Scientist: The target is ribosome-binding factor A from the Bacteroidota/Chlorobiota group: MSIRTERIAGEIMKALAAPLKRIAEELSAGFITVTEVRVSPDLQTARIYISVFGGRVTPTDVLAHIEEEEAGRLRAQVARSIQLRYAPQLRFYVDDSLDRAQRINALLDSVRPADEAEQGEGGATGEDDA

The starting antibody Fv, numbered sequentially along each chain, is: VH: DVQLQESGPSLVKPSQTLSLTCSVTGDSVTSNVWSWIRKFPGNRLEYMGYVDYDGDTYYNPSLKSRISITRDTSKNQYYLDLNSVTTEDTATYYCANLPLQYWGQGTLVTVSA VL: DIVLTQSPATLSVTPGNSVSLSCRASQSIDDMLHWYQQKSHESPRLLIKAASERMSGIPSRFSGSGSGTDFTLSINSVETEDFGMYFCQQVEDWPLTFGGGTKLEIK

Where does it sit?

Colleague: On an arginine-rich face. The heavy chain meets target R4 and R7 in a helix, plus loop residues L84 and R85. The light chain meets R47 and R91 on strands, and both chains reach the target's P41–Q44 loop. All structures and binding effects here are computed, not measured.

Scientist: Take heavy Y53R+Y58F+Y102L. Y53 packs against target R4 and L84, Y58 contacts S2 and hydrogen-bonds to R4's backbone, and Y102 has no lasting contact. Is predicted binding lower or higher?

Colleague: Much lower, with no reliable pose. Arginine beside target R4 could be repelled, though the changes can't be separated.

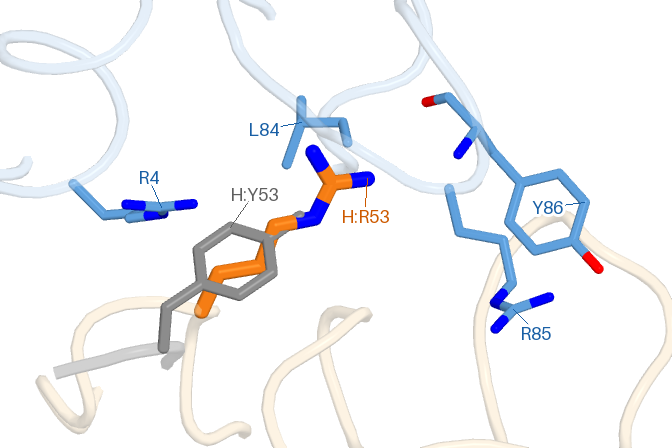
Heavy Y53R overlaid on the template's pose near target R4 and L84, with the old side chain gray, the new one orange and target residues blue. These views use one predicted model apiece and draw its polar contacts as dashes; the description keeps to bonds found in a majority of the models.

Scientist: Heavy D52 rests against target R4, heavy Y53 against R4 and L84, and light M32 against T45 and R47. Is heavy D52Y+Y53G with light M32D predicted to be deleterious?

Colleague: Yes, severely, and the antibody's placement becomes uncertain. Removing the ring at 53 while adding one at 52 may spoil the fit around R4.

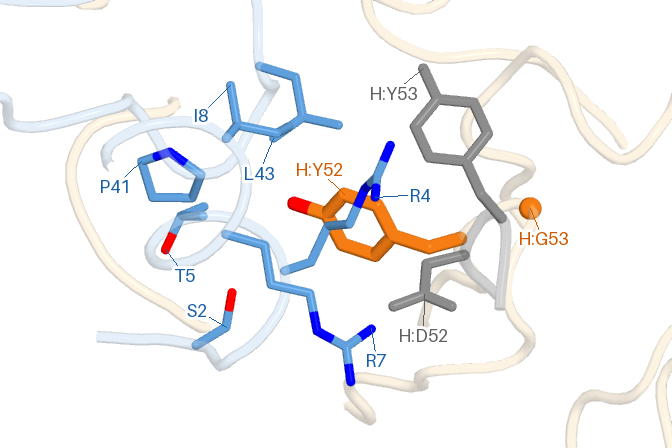
Heavy D52Y+Y53G overlaid on the template's pose near target R4, R7 and L43.

Scientist: Next is heavy Y58E with light V91T+D93K. Y58 contacts target S2 and R4, V91 sits against D42, and D93 grazes M1 and P41. Better, worse or tie?

Colleague: Better, by prediction, so this becomes the template. E58 only brushes S2, T91 stays against D42, and K93 grazes P41. Heavy Y50 gains a hydrogen bond to P41's backbone and packing with L43, while light H34 loses its bond to D42 and light E53 its salt bridge to R91. Glutamate may suit the positive surroundings and threonine the polar D42, but neither is isolated.

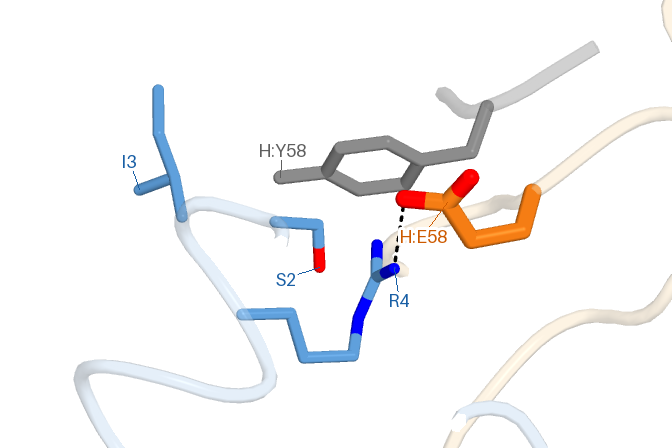
Heavy Y58E beside target S2, I3 and R4.

Scientist: Heavy N32 skims target Y86, and light K93 skims P41. Suppose I say heavy N32V with light K93M would impair recognition. True?

Colleague: Not true; predicted recognition stays steady, and the template stays. V32 packs against Y86 and M93 still skims P41, so the added packing apparently buys little.

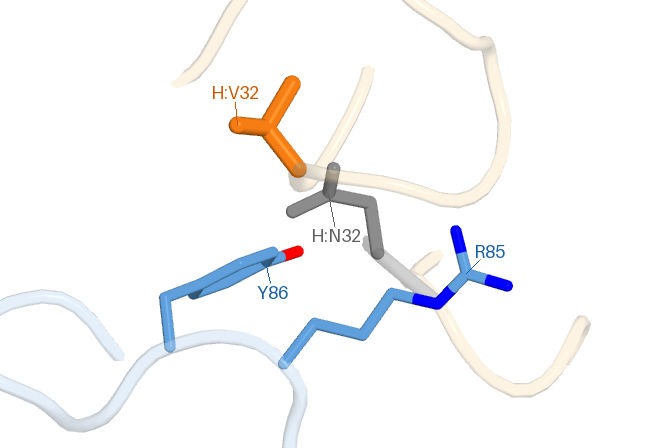
Heavy N32V beside target R85 and Y86.

Scientist: Light E92 forms a salt bridge with target R47, and light W94 lies against P41. Does E92F+W94Y help, hurt or do nothing?

Colleague: It hurts the prediction badly, leaving no dependable pose. Phenylalanine cannot replace the charge pairing with R47, a plausible cause, though the smaller ring at 94 could contribute.

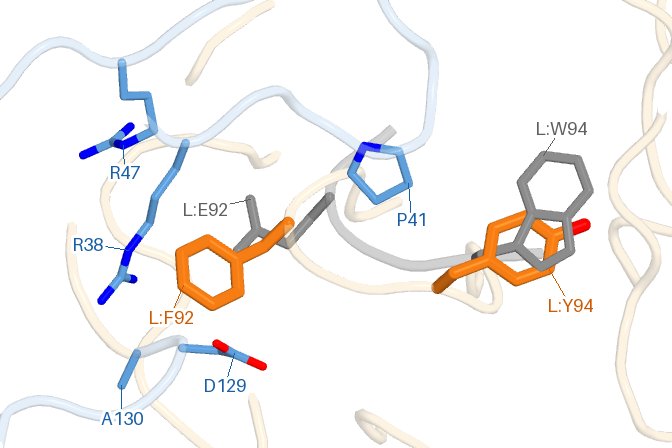
Light E92F+W94Y near target R38, P41 and R47.

Scientist: Heavy L98 packs against target D42 and Q44, light L96 against P41 and D42, and light A50 grazes R91. What happens with heavy L98F and light A50S+L96F?

Colleague: Predicted binding gets far weaker, and no convincing pose emerges. Both leucines meet the same target loop, where phenylalanines may be too bulky.

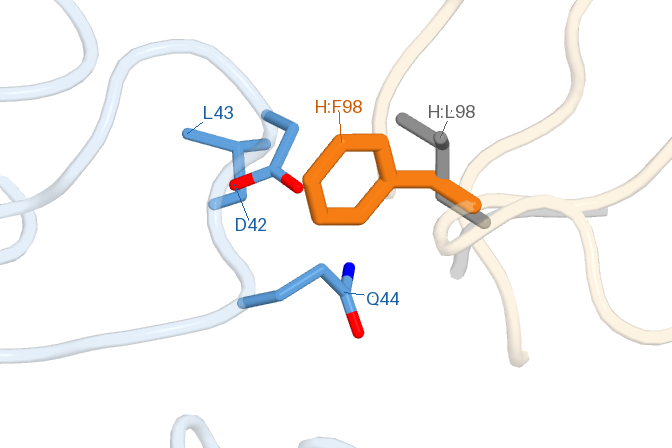
Heavy L98F overlaid on the template's pose beside target D42, L43 and Q44.

Scientist: Heavy T57 has no stable target contact. Is binding lower or higher after T57Y?

Colleague: Neither; the prediction is essentially the same. Tyrosine finds no lasting partner either, and the change isn't kept.

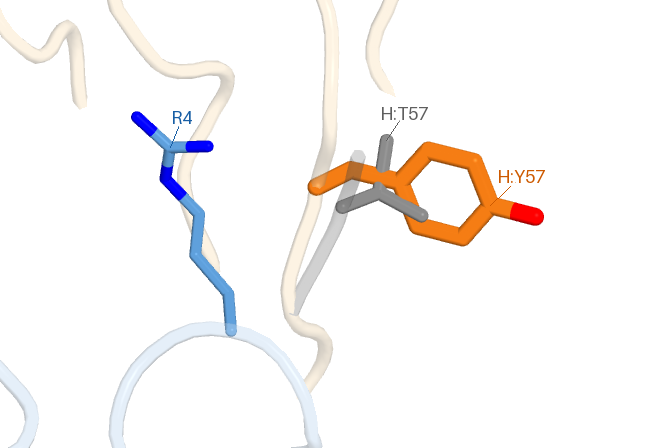
Heavy T57Y near target R4.

Scientist: In this template, heavy D52 packs against target R4 and forms a salt bridge with it. Is D52L deleterious?

Colleague: No, it is predicted to be neutral, so D52 stays. Leucine contacts R4 and L43, while heavy Y50 loses its bond to P41. Nonpolar packing may offset the lost polar interactions.

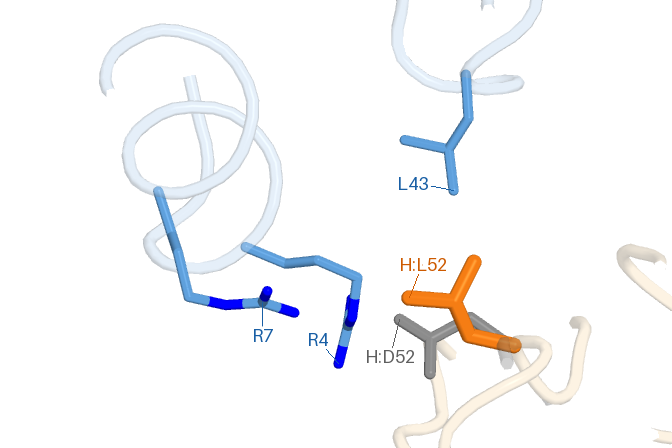
Heavy D52L among target R4, R7 and L43.

Scientist: Heavy D27 now grazes target Y86, heavy S31 rests against R85, and light E53 brushes Q89. How would you tag heavy D27Y+S31Y with light E53L?

Colleague: Worse, as modelled. Y31 still meets R85, but Y27 and L53 make no lasting contact. Removing acids from a binder facing so many arginines may weaken the overall attraction.

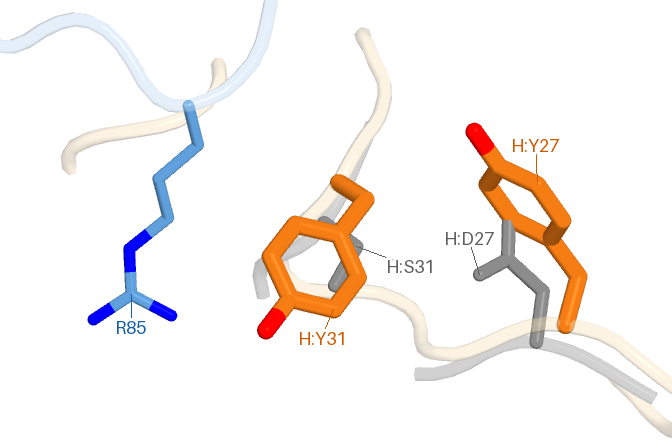
Heavy S31Y+D27Y near target R85, with the old binder overlaid on the new pose.

Scientist: Back to heavy D52 and its salt bridge with target R4. D52F would impair recognition: true?

Colleague: True, according to the prediction. Like leucine, phenylalanine contacts R4 and L43 and costs heavy Y50 its bond to P41, but heavy L98 also loses Q44. Since leucine was tolerated, ring bulk seems a likelier problem than lost charge.

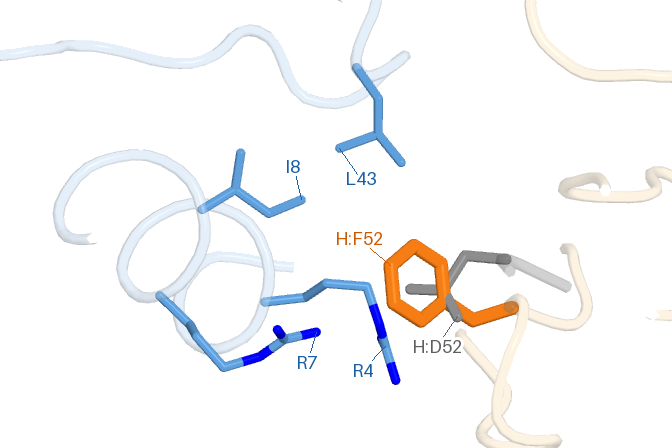
Heavy D52F among target R4, R7, I8 and L43.

Scientist: Heavy N32 only skims target Y86. Rate N32G: helps, hurts or neutral?

Colleague: It helps predicted binding and enters the template. Glycine makes no steady contact, but heavy Y53 gains a hydrogen bond to R4 and light E53 regains its salt bridge with R91, while heavy D52 packs less against R4. Backbone freedom may let the loop settle differently; the local contacts don't explain the gain.

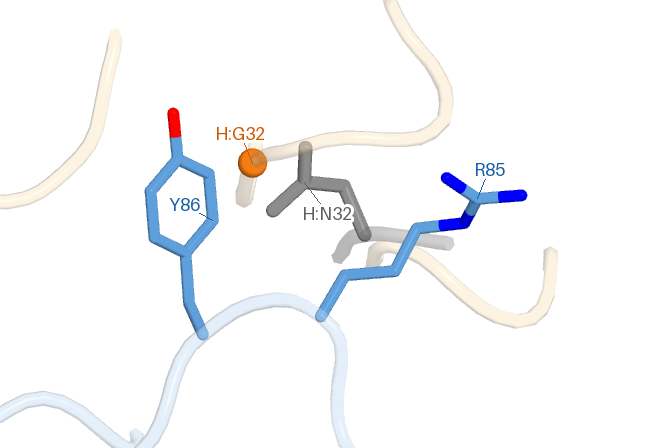
Heavy N32G near target R85 and Y86.

Scientist: What if we go with heavy G32D+Y53Q+P99R? G32 has no steady partner, Y53 bonds to target R4 and packs against L43 and L84, and P99 rests on Q44.

Colleague: Binding is expected to weaken, so the template stands. D32 finds no partner, Q53 keeps only L84, and R99 contacts Q44 and Y86. Salt bridges from heavy D56 to R4 and light D30 to R38 disappear. Losing the tyrosine, losing the glycine or adding positive charge could each be responsible.

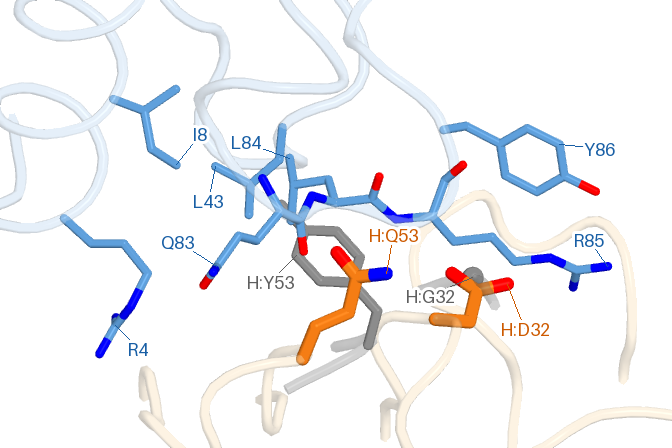
Heavy Y53Q+G32D near target R4, L43, L84 and Y86.

Scientist: Heavy D54 forms a salt bridge with target R4, while heavy G32 stays clear of the target. Is binding lower or higher after G32A+D54L?

Colleague: About the same in the prediction, so neither is kept. Neither new residue holds a contact. R4 loses heavy Y53 and D56 too, but gains a salt bridge with heavy E58 and hydrogen bonds to Y50 and T57's backbone. That exchange of partners may compensate.

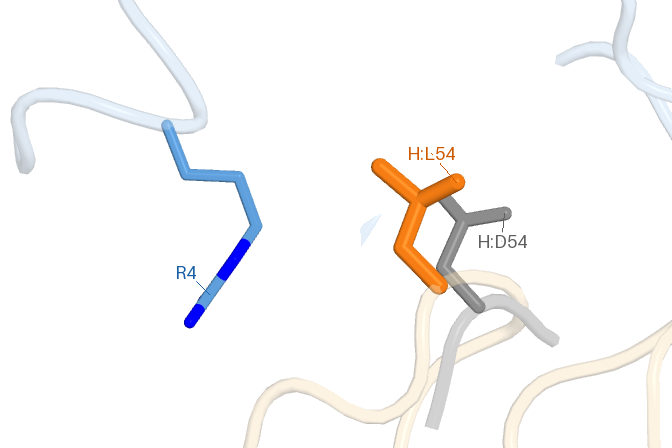
Heavy D54L near target R4.

Scientist: Heavy V33 lightly touches target L43 and Q44, and heavy D52 pairs with R4. Is V33E+D52I deleterious?

Colleague: No, it is predicted to be advantageous and becomes the template. E33 packs against L84 and R85 and hydrogen-bonds to R85's backbone, while I52 lies against R4. Heavy D27 gains a salt bridge with R85 and heavy D54 one with R7; heavy Y53 gives up its R4 bond and gains packing with Q83. Glutamate's reach may anchor that target loop, but isoleucine's share is unresolved.

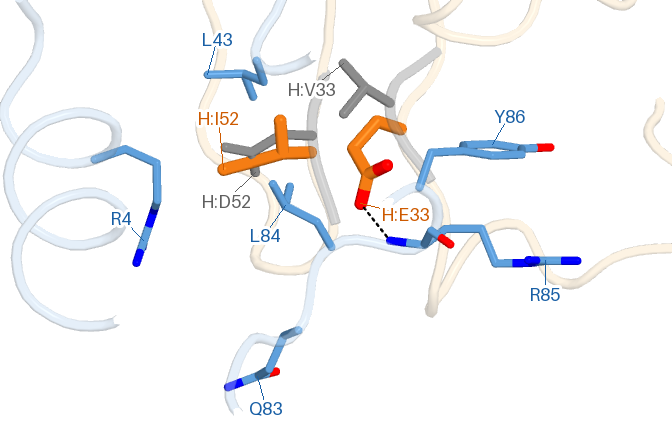
Heavy V33E+D52I near target R4, L84 and R85, with the old binder overlaid on the new pose.

Scientist: Which design comes out best overall?

Colleague: That candidate, carrying heavy N32G+V33E+D52I+Y58E and light V91T+D93K. It has a confidently modelled interface and is predicted to bind far better than the start: VH: DVQLQESGPSLVKPSQTLSLTCSVTGDSVTSGEWSWIRKFPGNRLEYMGYVIYDGDTEYNPSLKSRISITRDTSKNQYYLDLNSVTTEDTATYYCANLPLQYWGQGTLVTVSA VL: DIVLTQSPATLSVTPGNSVSLSCRASQSIDDMLHWYQQKSHESPRLLIKAASERMSGIPSRFSGSGSGTDFTLSINSVETEDFGMYFCQQTEKWPLTFGGGTKLEIK

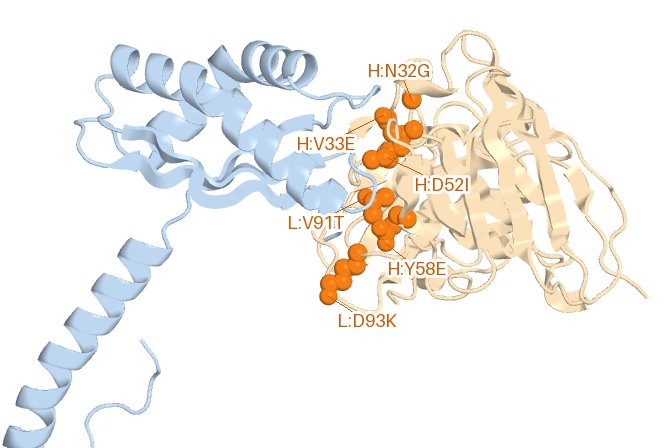
The whole final complex, with the target pale blue, the binder pale orange and side chains that differ from the start as orange spheres.

Scientist: So what does this target want from a binder?

Colleague: The predictions favor acids facing its arginines: heavy D27 at R85, heavy D54 at R7, heavy D56 at R4, light D30 and E92 at R47, and light D31 at R91. Around the target's P41–Q44 loop, they favor keeping the packing of heavy Y50, L98 and P99 and light T91, W94 and L96. Toward target L84, they favor heavy Y53's ring and a heavy E33 that reaches R85's backbone, with glycine at heavy 32. Heavy 52 accepts an aliphatic side chain, but aromatics there fare poorly. With less certainty, because the changes came in groups, they argue against enlarging the leucines at the loop, replacing heavy Y53, trading light E92 for a nonpolar residue, or adding arginine to the contacting heavy loops.